# Designing an antibody against a LytTR family DNA-binding domain

Arginine is the signature residue of this site, recurring across its helices, strands and loops. The target is a LytTR family DNA-binding domain-containing protein from Chromatiaceae, and the binder is an antibody Fv, with its heavy chain (HC) and light chain (LC) each numbered sequentially.

Target sequence: MDVVYLRADQKYVSVCHPDGLLLIDGSLRTFERDFPDLLLRIHRNTLVARSRLLGLERRPDGSTCALLLDCNDTPVVSRRHLAEVRRWLREMRRSNDAE

Starting antibody: VH: QVQLKESGPGLVAPSQSLSITCTVSGFSLKNYAVHWVRQPPGKGLEWLGVIAWSGLTSYNSALMSRVSISKDNSKSQVFLKMKSLQTDDTAMYYCARDGFSEDGLPYYFGYWGQGTSVTVSS VL: QAVVTQESALTTSPGETVTLTCRSSTGAVTTSHSANWVQEKPDHLFTGLIGGTSSRRPGVPARFSGSLIGDKAALTITGAQTEDEAIYFCALRYNKNSVFGGGTKLTVL

The predicted pose of the binder on its target:
């Protein structure tokens, strides 16, 4: 399944993918543990697909959100996770750009 | 230095397909997305689509049935394919590399190629 | 169906501050539109200046700044130079599509 992002919603995990939304049993911690190369935590309640993270955007209210490829939603990046997300974006660019 | 260079057929007959190659240097396609943009004569710019570092694509909704973008990371090449060309597809075609500010904010169209002219005519 | 509108032409002088604007047919421009600004010099020499409304691409001179002013995205050149004479395009993101404006021809006399 081609996942865009996962969000914790009460007792369920919402799986957002290009064809719609799916509710499943489980926890974000399990998904993060089992798919660390594919998923990046941006909020205590949200994981995004690394392959789709274009960058960050500031909203008018001052919050920071994730820009996702082929996705209209822009999930919030929590202050706690912002440094890690920024580091990952920088390292992705740097580590593959060997001269 | 970041460089992009488009290479295409120049002249294409109506109803035929277009293939344009964007050859890049000074960066890796594993790190950056590449956008395709065109400019018809006397008109503004039109975004065609993007291929991300991951190989995933997103296309202009109005054109997505006939546009395809792919790449070969090892050859530093990005490919634009368009089918069913009409005379109003006549344009300059550009590839452009994205990037990120230090804060992780994207810029989509940071570095551009010189463009290649495509004329669709009988 | 969104239309992005820019001034067709503006004139300024060296040392002056000039502001170019970018209007959306759908309503107020916000940071969610992720405004980008691109400069075109003769002949077909394109380069990006601003992304994410206000973020300069590395290497872009500090005299270029991006912002939101009222309901529009804006590119401000503080202390315009003769070399800034160019066509400037803005692009706004609508859902997953980018839409360009028609471009503003800036003349520096």
């Amino acid at each position: 399944m081609d996942v865009v992002y996962l969000r914790a919603d009460q007792k369920y995990v919402s799986v957002c993918h290009p064809d719609g939304l799916l509710l499943i049993d489980g926890s974000l911690r399990t998904f993060e543990r089992d798919f660390p190369d594919l998923l990046l935590r941006i909020h205590r309640n949200t994981l995004v697909a690394r392959s789709r993270l274009l960058g960050l955007e500031r909203r008018p209210d001052g919050s920071t959100c994730a820009l996702l490829l082929d996705c209209n939603d822009t999930p919030v990046v929590s202050r706690r996770h912002l440094a890690e997300v920024r580091r990952w974006l920088r390292e992705m660019r740097r580590s593959n750009d060997a001269e | 230095q970041v460089q992009l260079k488009e290479s295409g057929p120049g002249l294409v007959a109506p109803s035929q397909s277009l293939s344009i190659t964007c050859t890049v240097s000074g960066f890796s396609l594993k790190n950056y997305a590449v956008h395709w943009v065109r400019q018809p004569p006397g008109k503004g710019l039109e975004w065609l689509g993007v291929i991300a570092w991951s190989g995933l694509t997103s296309y202009n909704s109005a054109l997505m049935s006939r546009v395809s973008i792919s790449k070969d990371n090892s050859k530093s090449q990005v490919f634009l394919k368009m089918k069913s060309l009409q005379t109003d597809d006549t344009a300059m075609y550009y590839c452009a590399r994205d990037g990120f500010s230090e804060d992780g904010l994207p810029y989509y169209f940071g570095y551009w190629g010189q463009g290649t002219s495509v004329t669709v005519s009988s | 169906q969104a239309v992005v509108t820019q001034e067709s032409a503006l004139t300024t002088s060296p040392g002056e501050t000039v502001t170019l604007t970018c209007r959306s047919s759908t309503g107020a421009v916000t940071t969610s539109h992720s405004a980008n600004w691109v400069q075109e010099k003769p002949d077909h020499l394109f380069t990006g200046l601003i992304g994410g409304t206000s973020s300069r691409r590395p290497g872009v001179p500090a005299r270029f700044s991006g912002s939101l002013i009222g309901d529009k995205a804006a590119l401000t050149i503080t202390g315009a130079q003769t070399e800034d004479e160019a066509i400037y395009f803005c692009a706004l993101r609508y859902n997953k599509n980018s839409v360009f404006g028609g471009g503003t021809k800036l003349t520096v006399l």

All structures are computed, and each outcome reflects how a prediction model rates the interface rather than any measurement. Every mutant is made from, and compared with, the best design so far, called the template.

## 1. HC N31K

What does lysine do in place of Asn31 in CDR-H1?

Result: The calculation disfavors it. Neither the starting antibody nor the mutant is placed reliably on the target, so contacts cannot explain why. Asn31 stays.

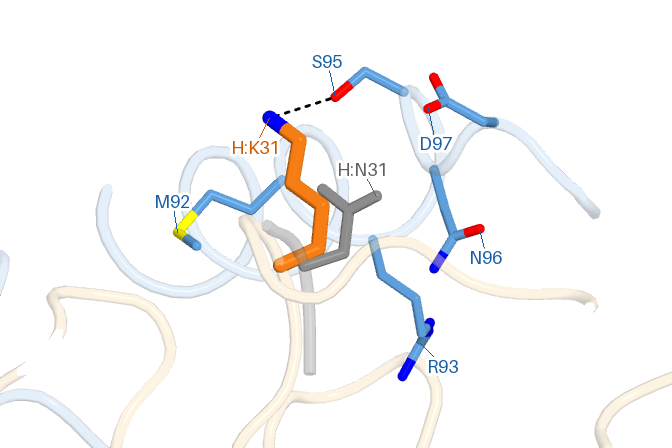
HC N31K near target Met92, Arg93 and Asn96, with the old side chain gray, the new one orange and target residues blue. The close-ups each come from a single predicted structure, whose polar contacts are dashed; the text goes by what most predictions agree on, which may be fewer bonds.

## 2. LC K96D

How does reversing a charge in CDR-L3 fare?

Result: The mutant is inferior by the score and is dropped. Aspartate might seem suited to an arginine-rich site, but the placement remains too uncertain to interpret.

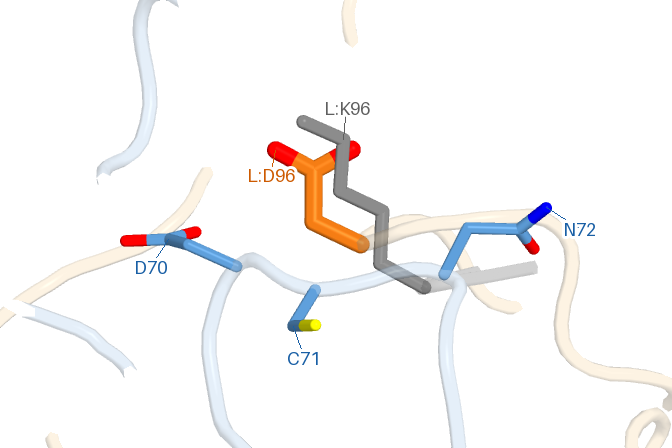
LC K96D beside target Asp70, Cys71 and Asn72.

## 3. HC Y32K

What happens when Tyr32 in CDR-H1 becomes lysine?

Result: The modelled interface improves, and this mutant becomes the template. A credible complex now emerges, with HC Lys32 hydrogen bonding to the backbone of target Arg93. A long, flexible amine can probably reach this helix in a way the tyrosine ring cannot.

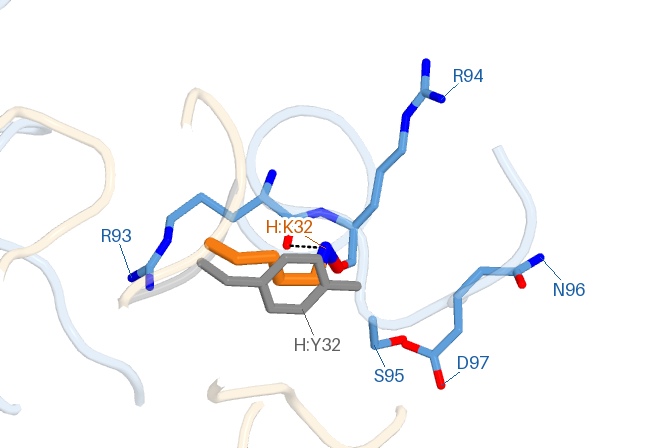
HC Y32K with target Arg93, Asn96 and Asp97.

## 4. HC S58N

What if Ser58 in CDR-H2 grows into asparagine?

Result: The change is predicted to be severely damaging and is discarded. HC Ser58 rests against target Leu69, whereas the mutant has no dependable docking. The larger amide may not fit beside that loop.

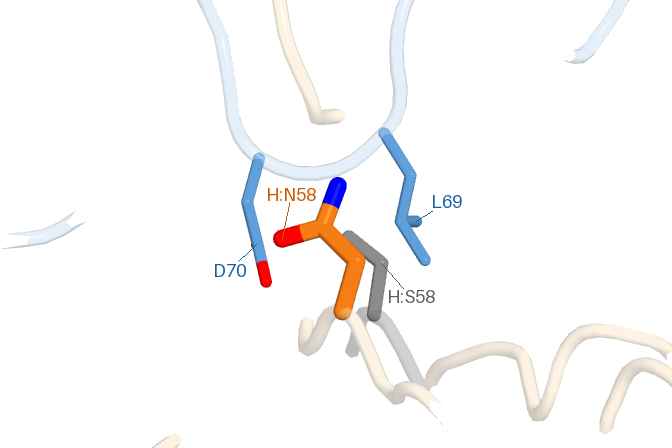
HC S58N next to target Leu69 and Asp70.

## 5. HC G26K and HC D103Y

How do lysine in CDR-H1 and tyrosine in CDR-H3 fare together?

Result: The pair is strongly disfavored, and the template stands. HC Gly26 only grazes target Glu99, but HC Asp103 forms salt bridges with target Arg58 and Arg86, also touching Arg86 and hydrogen bonding to it through its own backbone. The mutant cannot be placed with confidence. Losing the acid is a plausible cause, though neither change is tested alone.

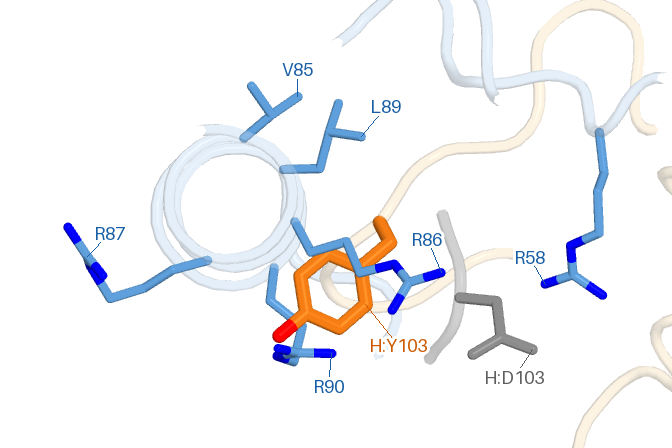
HC D103Y laid onto the earlier design's pose, near target Arg58 and Arg86.

## 6. HC W53D

What comes of exchanging Trp53 in CDR-H2 for aspartate?

Result: The modelled interface deteriorates sharply, so Trp53 stays. Its ring lies against target Arg50, Ser51, Trp88 and Arg93, and with aspartate the docking becomes uncertain. Nearby arginines apparently do not make a small acid a substitute for a ring.

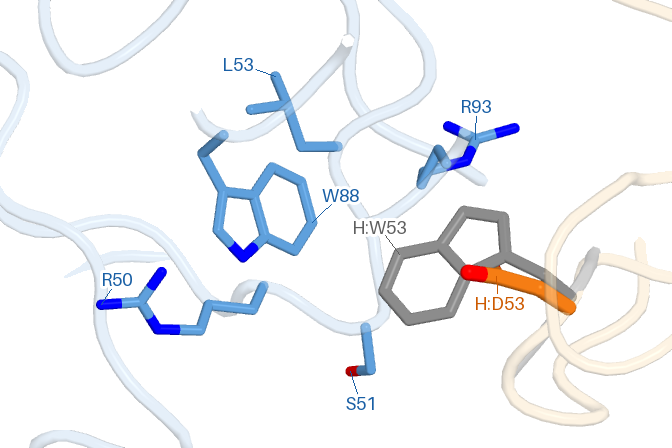
HC W53D laid onto the earlier design's pose, among target Arg50, Ser51, Trp88 and Arg93.

## 7. HC K32H

How does histidine compare with lysine at this CDR-H1 position?

Result: It is far inferior by the score, and Lys32 is kept. The complex, with its hydrogen bond to the target Arg93 backbone, is no longer reliably predicted. Histidine, like tyrosine, is a mostly uncharged ring, suggesting that lysine's reach or charge matters.

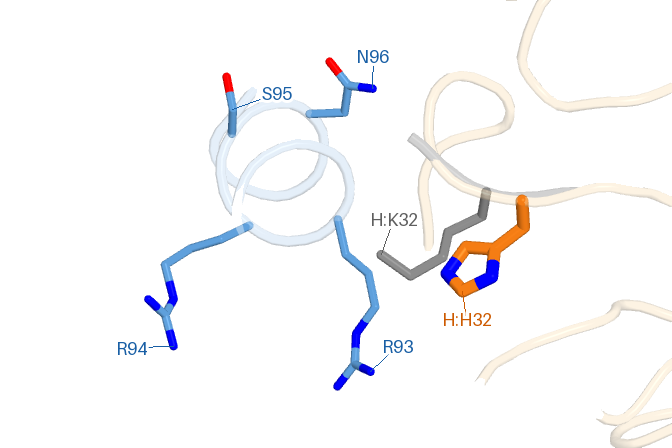
HC K32H beside target Arg93 through Asn96.

## 8. HC L105D and LC T31I

What follows from aspartate in CDR-H3 combined with isoleucine in CDR-L1?

Result: The calculation heavily disfavors the pair, which is set aside. In the template, HC Leu105 contacts target Glu57 and LC Thr31 contacts target Arg58; the mutant has no trustworthy placement. An acid facing Glu57 could be repelled, but the isoleucine may also contribute.

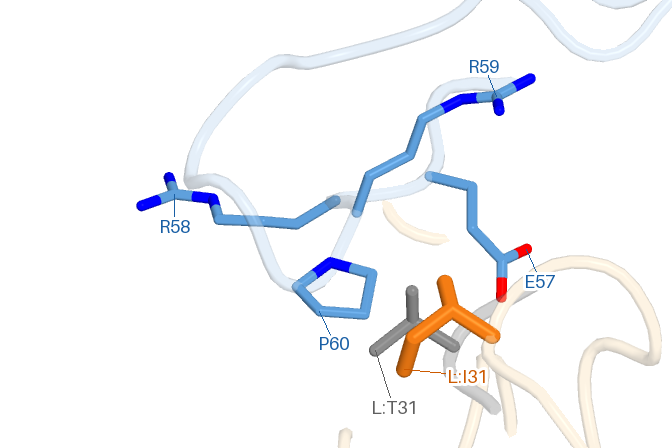
LC T31I alongside target Glu57 through Pro60.

## 9. HC P106V

What does valine do in place of Pro106 in CDR-H3?

Result: The modelled interface improves greatly, making this the new template. HC Val106 keeps proline's contacts with target Gly55 and Leu67, adds target Leu54, and forms a backbone-to-backbone hydrogen bond with target Leu56. Proline lacks a backbone NH, so valine probably lets the loop pair with this strand while remaining hydrophobic.

Elsewhere, HC Leu105 gains contact with target Leu56, HC Tyr108 meets target Leu67, and the LC Asn95 backbone bonds to target Asn72. The salt bridge from HC Asp103 to target Arg86 is lost.

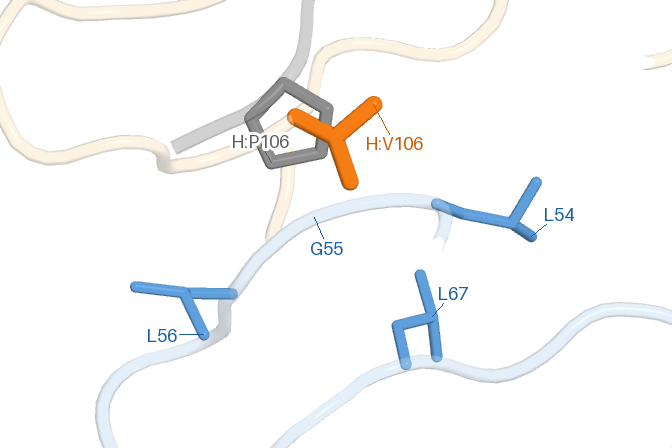
HC P106V with target Leu54, Gly55, Leu56 and Leu67.

## 10. HC G104V

What about valine at nearby Gly104 in CDR-H3?

Result: This mutant is inferior by the score, so glycine remains. Valine preserves the backbone pairing with target Leu56 and adds contact with target Leu56 and Arg86, while LC Asn95 gains a hydrogen bond to target Asn72. However, HC Asp103 loses its salt bridge to target Arg58 and its backbone bond to Arg86. The added bulk seems to displace its neighbor.

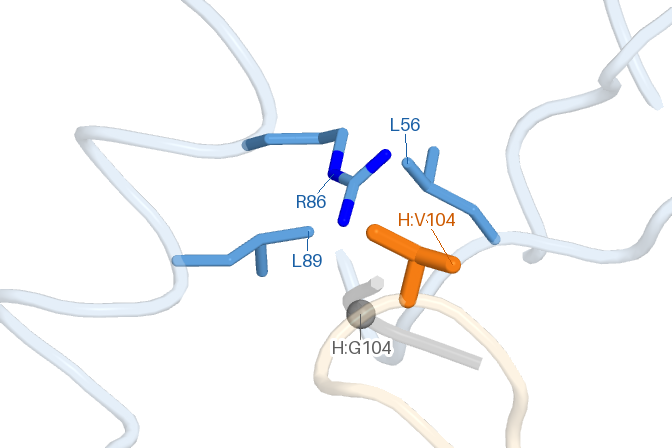
HC G104V near target Leu56, Arg86 and Leu89.

## 11. LC S98D

How does an acid fare at Ser98 in CDR-L3?

Result: The change is predicted to be damaging and is not kept. Neither side chain touches the target consistently, so contacts leave this unexplained.

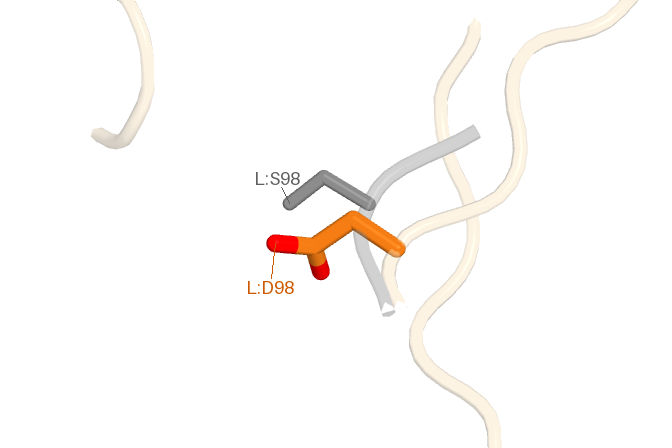
LC S98D, with no target residue close enough to draw.

## 12. HC N31S and HC W53H

What happens with smaller side chains in both CDR-H1 and CDR-H2?

Result: The calculation favors the pair, and both enter the template. HC Ser31 gives up asparagine's hydrogen bond to the target Met92 backbone, still touches target Arg93, and adds contact with target Asn96 and a hydrogen bond to target Asp97.

HC His53 keeps tryptophan's contacts with target Ser51 and Met92, loses target Trp88, and hydrogen bonds to the target Arg50 backbone instead of just resting against that residue. Unlike aspartate, histidine retains a ring and can donate such a bond. Either change, or both, may account for the gain.

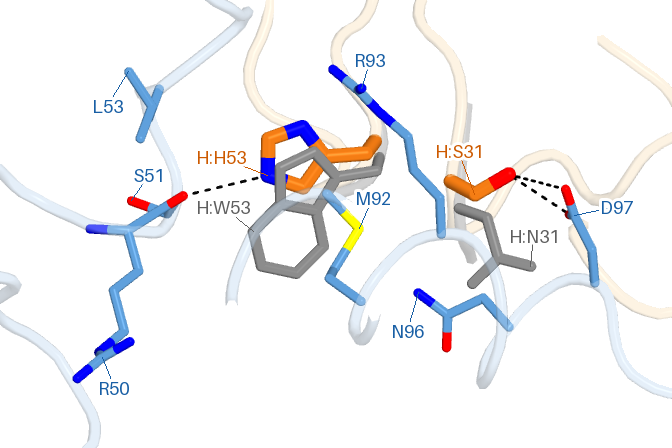
HC W53H and N31S with target Arg50, Ser51, Met92, Arg93, Asn96 and Asp97.

## 13. HC A52V and HC L56D

How do valine and aspartate fare together in CDR-H2?

Result: The modelled interface deteriorates badly, and neither is kept. HC Val52 presses against target Leu54 and Leu69, which alanine only brushes. HC Asp56 trades leucine's packing against target Ser51 and Arg52 for a salt bridge with Arg52, and LC Ser34 loses its hydrogen bond to target Glu57. Crowding or lost packing may outweigh the new charge pair.

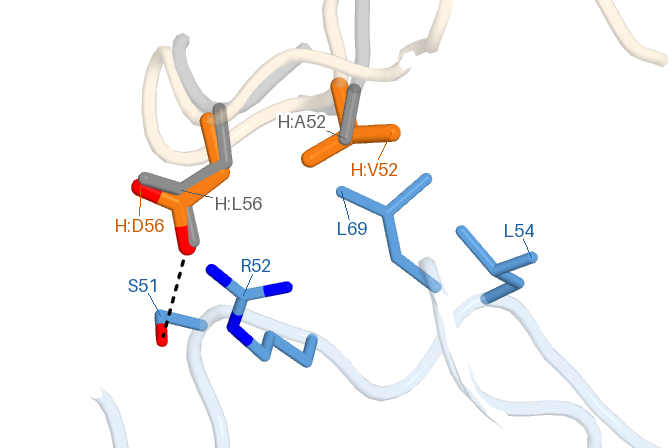
HC L56D and A52V with target Ser51, Arg52, Leu54 and Leu69.

## 14. HC A33S

What does adding a hydroxyl to Ala33 in CDR-H1 do?

Result: It is predicted to be tolerated, without benefit, so Ala33 stays. Alanine makes no consistent contact, and serine only skims target Leu54. HC Phe100 loses contact with target Arg93, at little apparent cost.

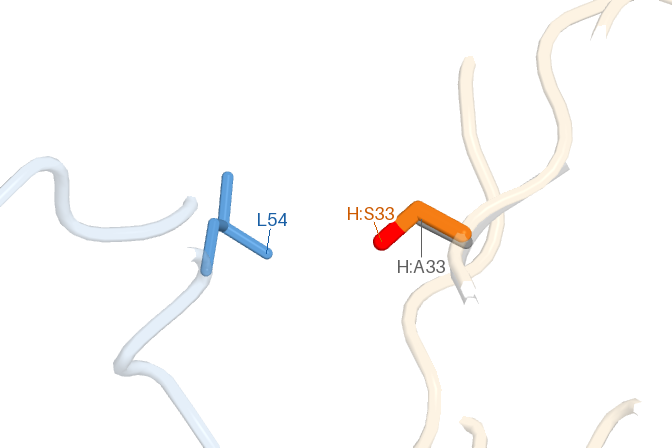
HC A33S near target Leu54.

## 15. LC R93K

How does lysine compare with the antibody's Arg93 in CDR-L3?

Result: The two are about level by the score, and arginine is retained. Lysine loses contact with target Leu67 but keeps the hydrogen bond to the target Cys71 backbone, which may be the more important role.

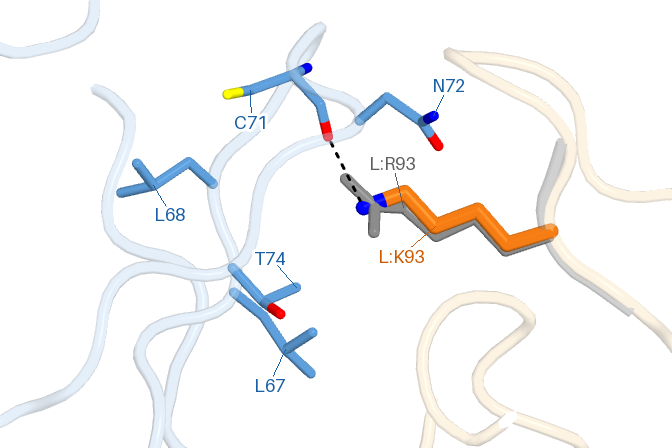
LC R93K with target Leu67, Cys71 and Asn72.

## 16. HC T57E

What if Thr57 in CDR-H2 becomes glutamate?

Result: The modelled interface is essentially unchanged, as is the template. Both side chains make only glancing contact with target Leu69, which suggests a peripheral position.

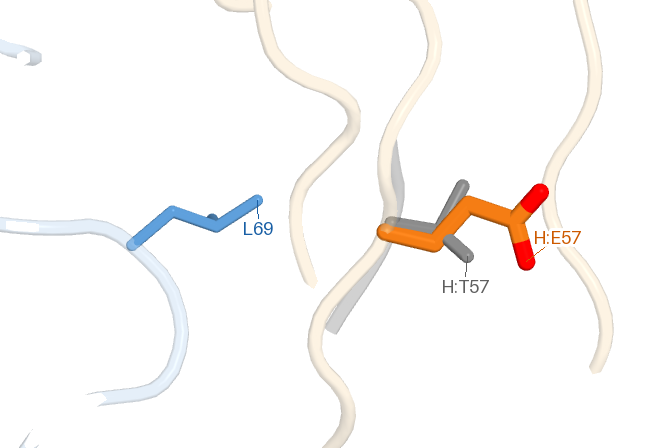
HC T57E near target Leu69.

## What does this target want from a binder?

The best design carries HC N31S, Y32K, W53H and P106V. It is far superior to the start by the score, with a confidently predicted interface.

Final antibody: VH: QVQLKESGPGLVAPSQSLSITCTVSGFSLKSKAVHWVRQPPGKGLEWLGVIAHSGLTSYNSALMSRVSISKDNSKSQVFLKMKSLQTDDTAMYYCARDGFSEDGLVYYFGYWGQGTSVTVSS VL: QAVVTQESALTTSPGETVTLTCRSSTGAVTTSHSANWVQEKPDHLFTGLIGGTSSRRPGVPARFSGSLIGDKAALTITGAQTEDEAIYFCALRYNKNSVFGGGTKLTVL

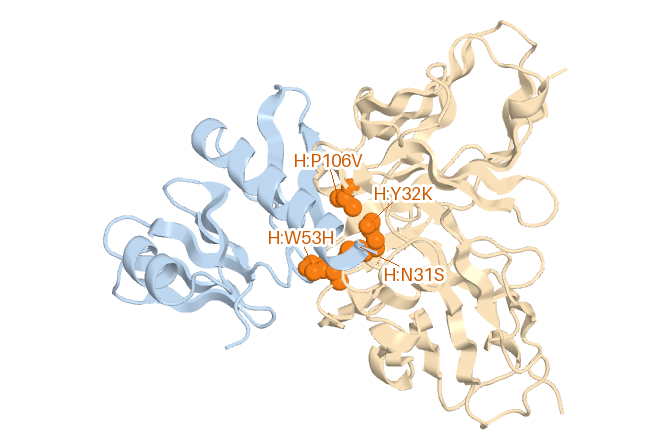
The final complex, with the target pale blue, the antibody pale orange and the side chains that differ from the start as orange spheres.

The predictions favor a CDR-H3 that pairs its backbone with target Leu56. That calls for glycine at HC 104 and a hydrophobic residue with a free NH, such as valine, at HC 106. HC Leu105 and Tyr108 add packing along the target's strands, while HC Asp103 sits against target Arg86.

At the helix bearing target Arg93, Asn96 and Asp97, they favor lysine at HC 32, which ends up in a salt bridge with Asp97. Serine at HC 31 is favored together with histidine at HC 53, whose polar ring meets target Arg50, Ser51 and Met92. Small HC Ser58 suits target Leu69 and Asp70, and either arginine or lysine at LC 93 serves the target Cys71 backbone.

The calculations argue against tyrosine or histidine at HC 32, proline at HC 106, and extra bulk at HC 58 or 104. They also caution against adding acids simply because the site is rich in arginine: every mutant that introduces aspartate, alone or with another change, is disfavored, even when a salt bridge forms.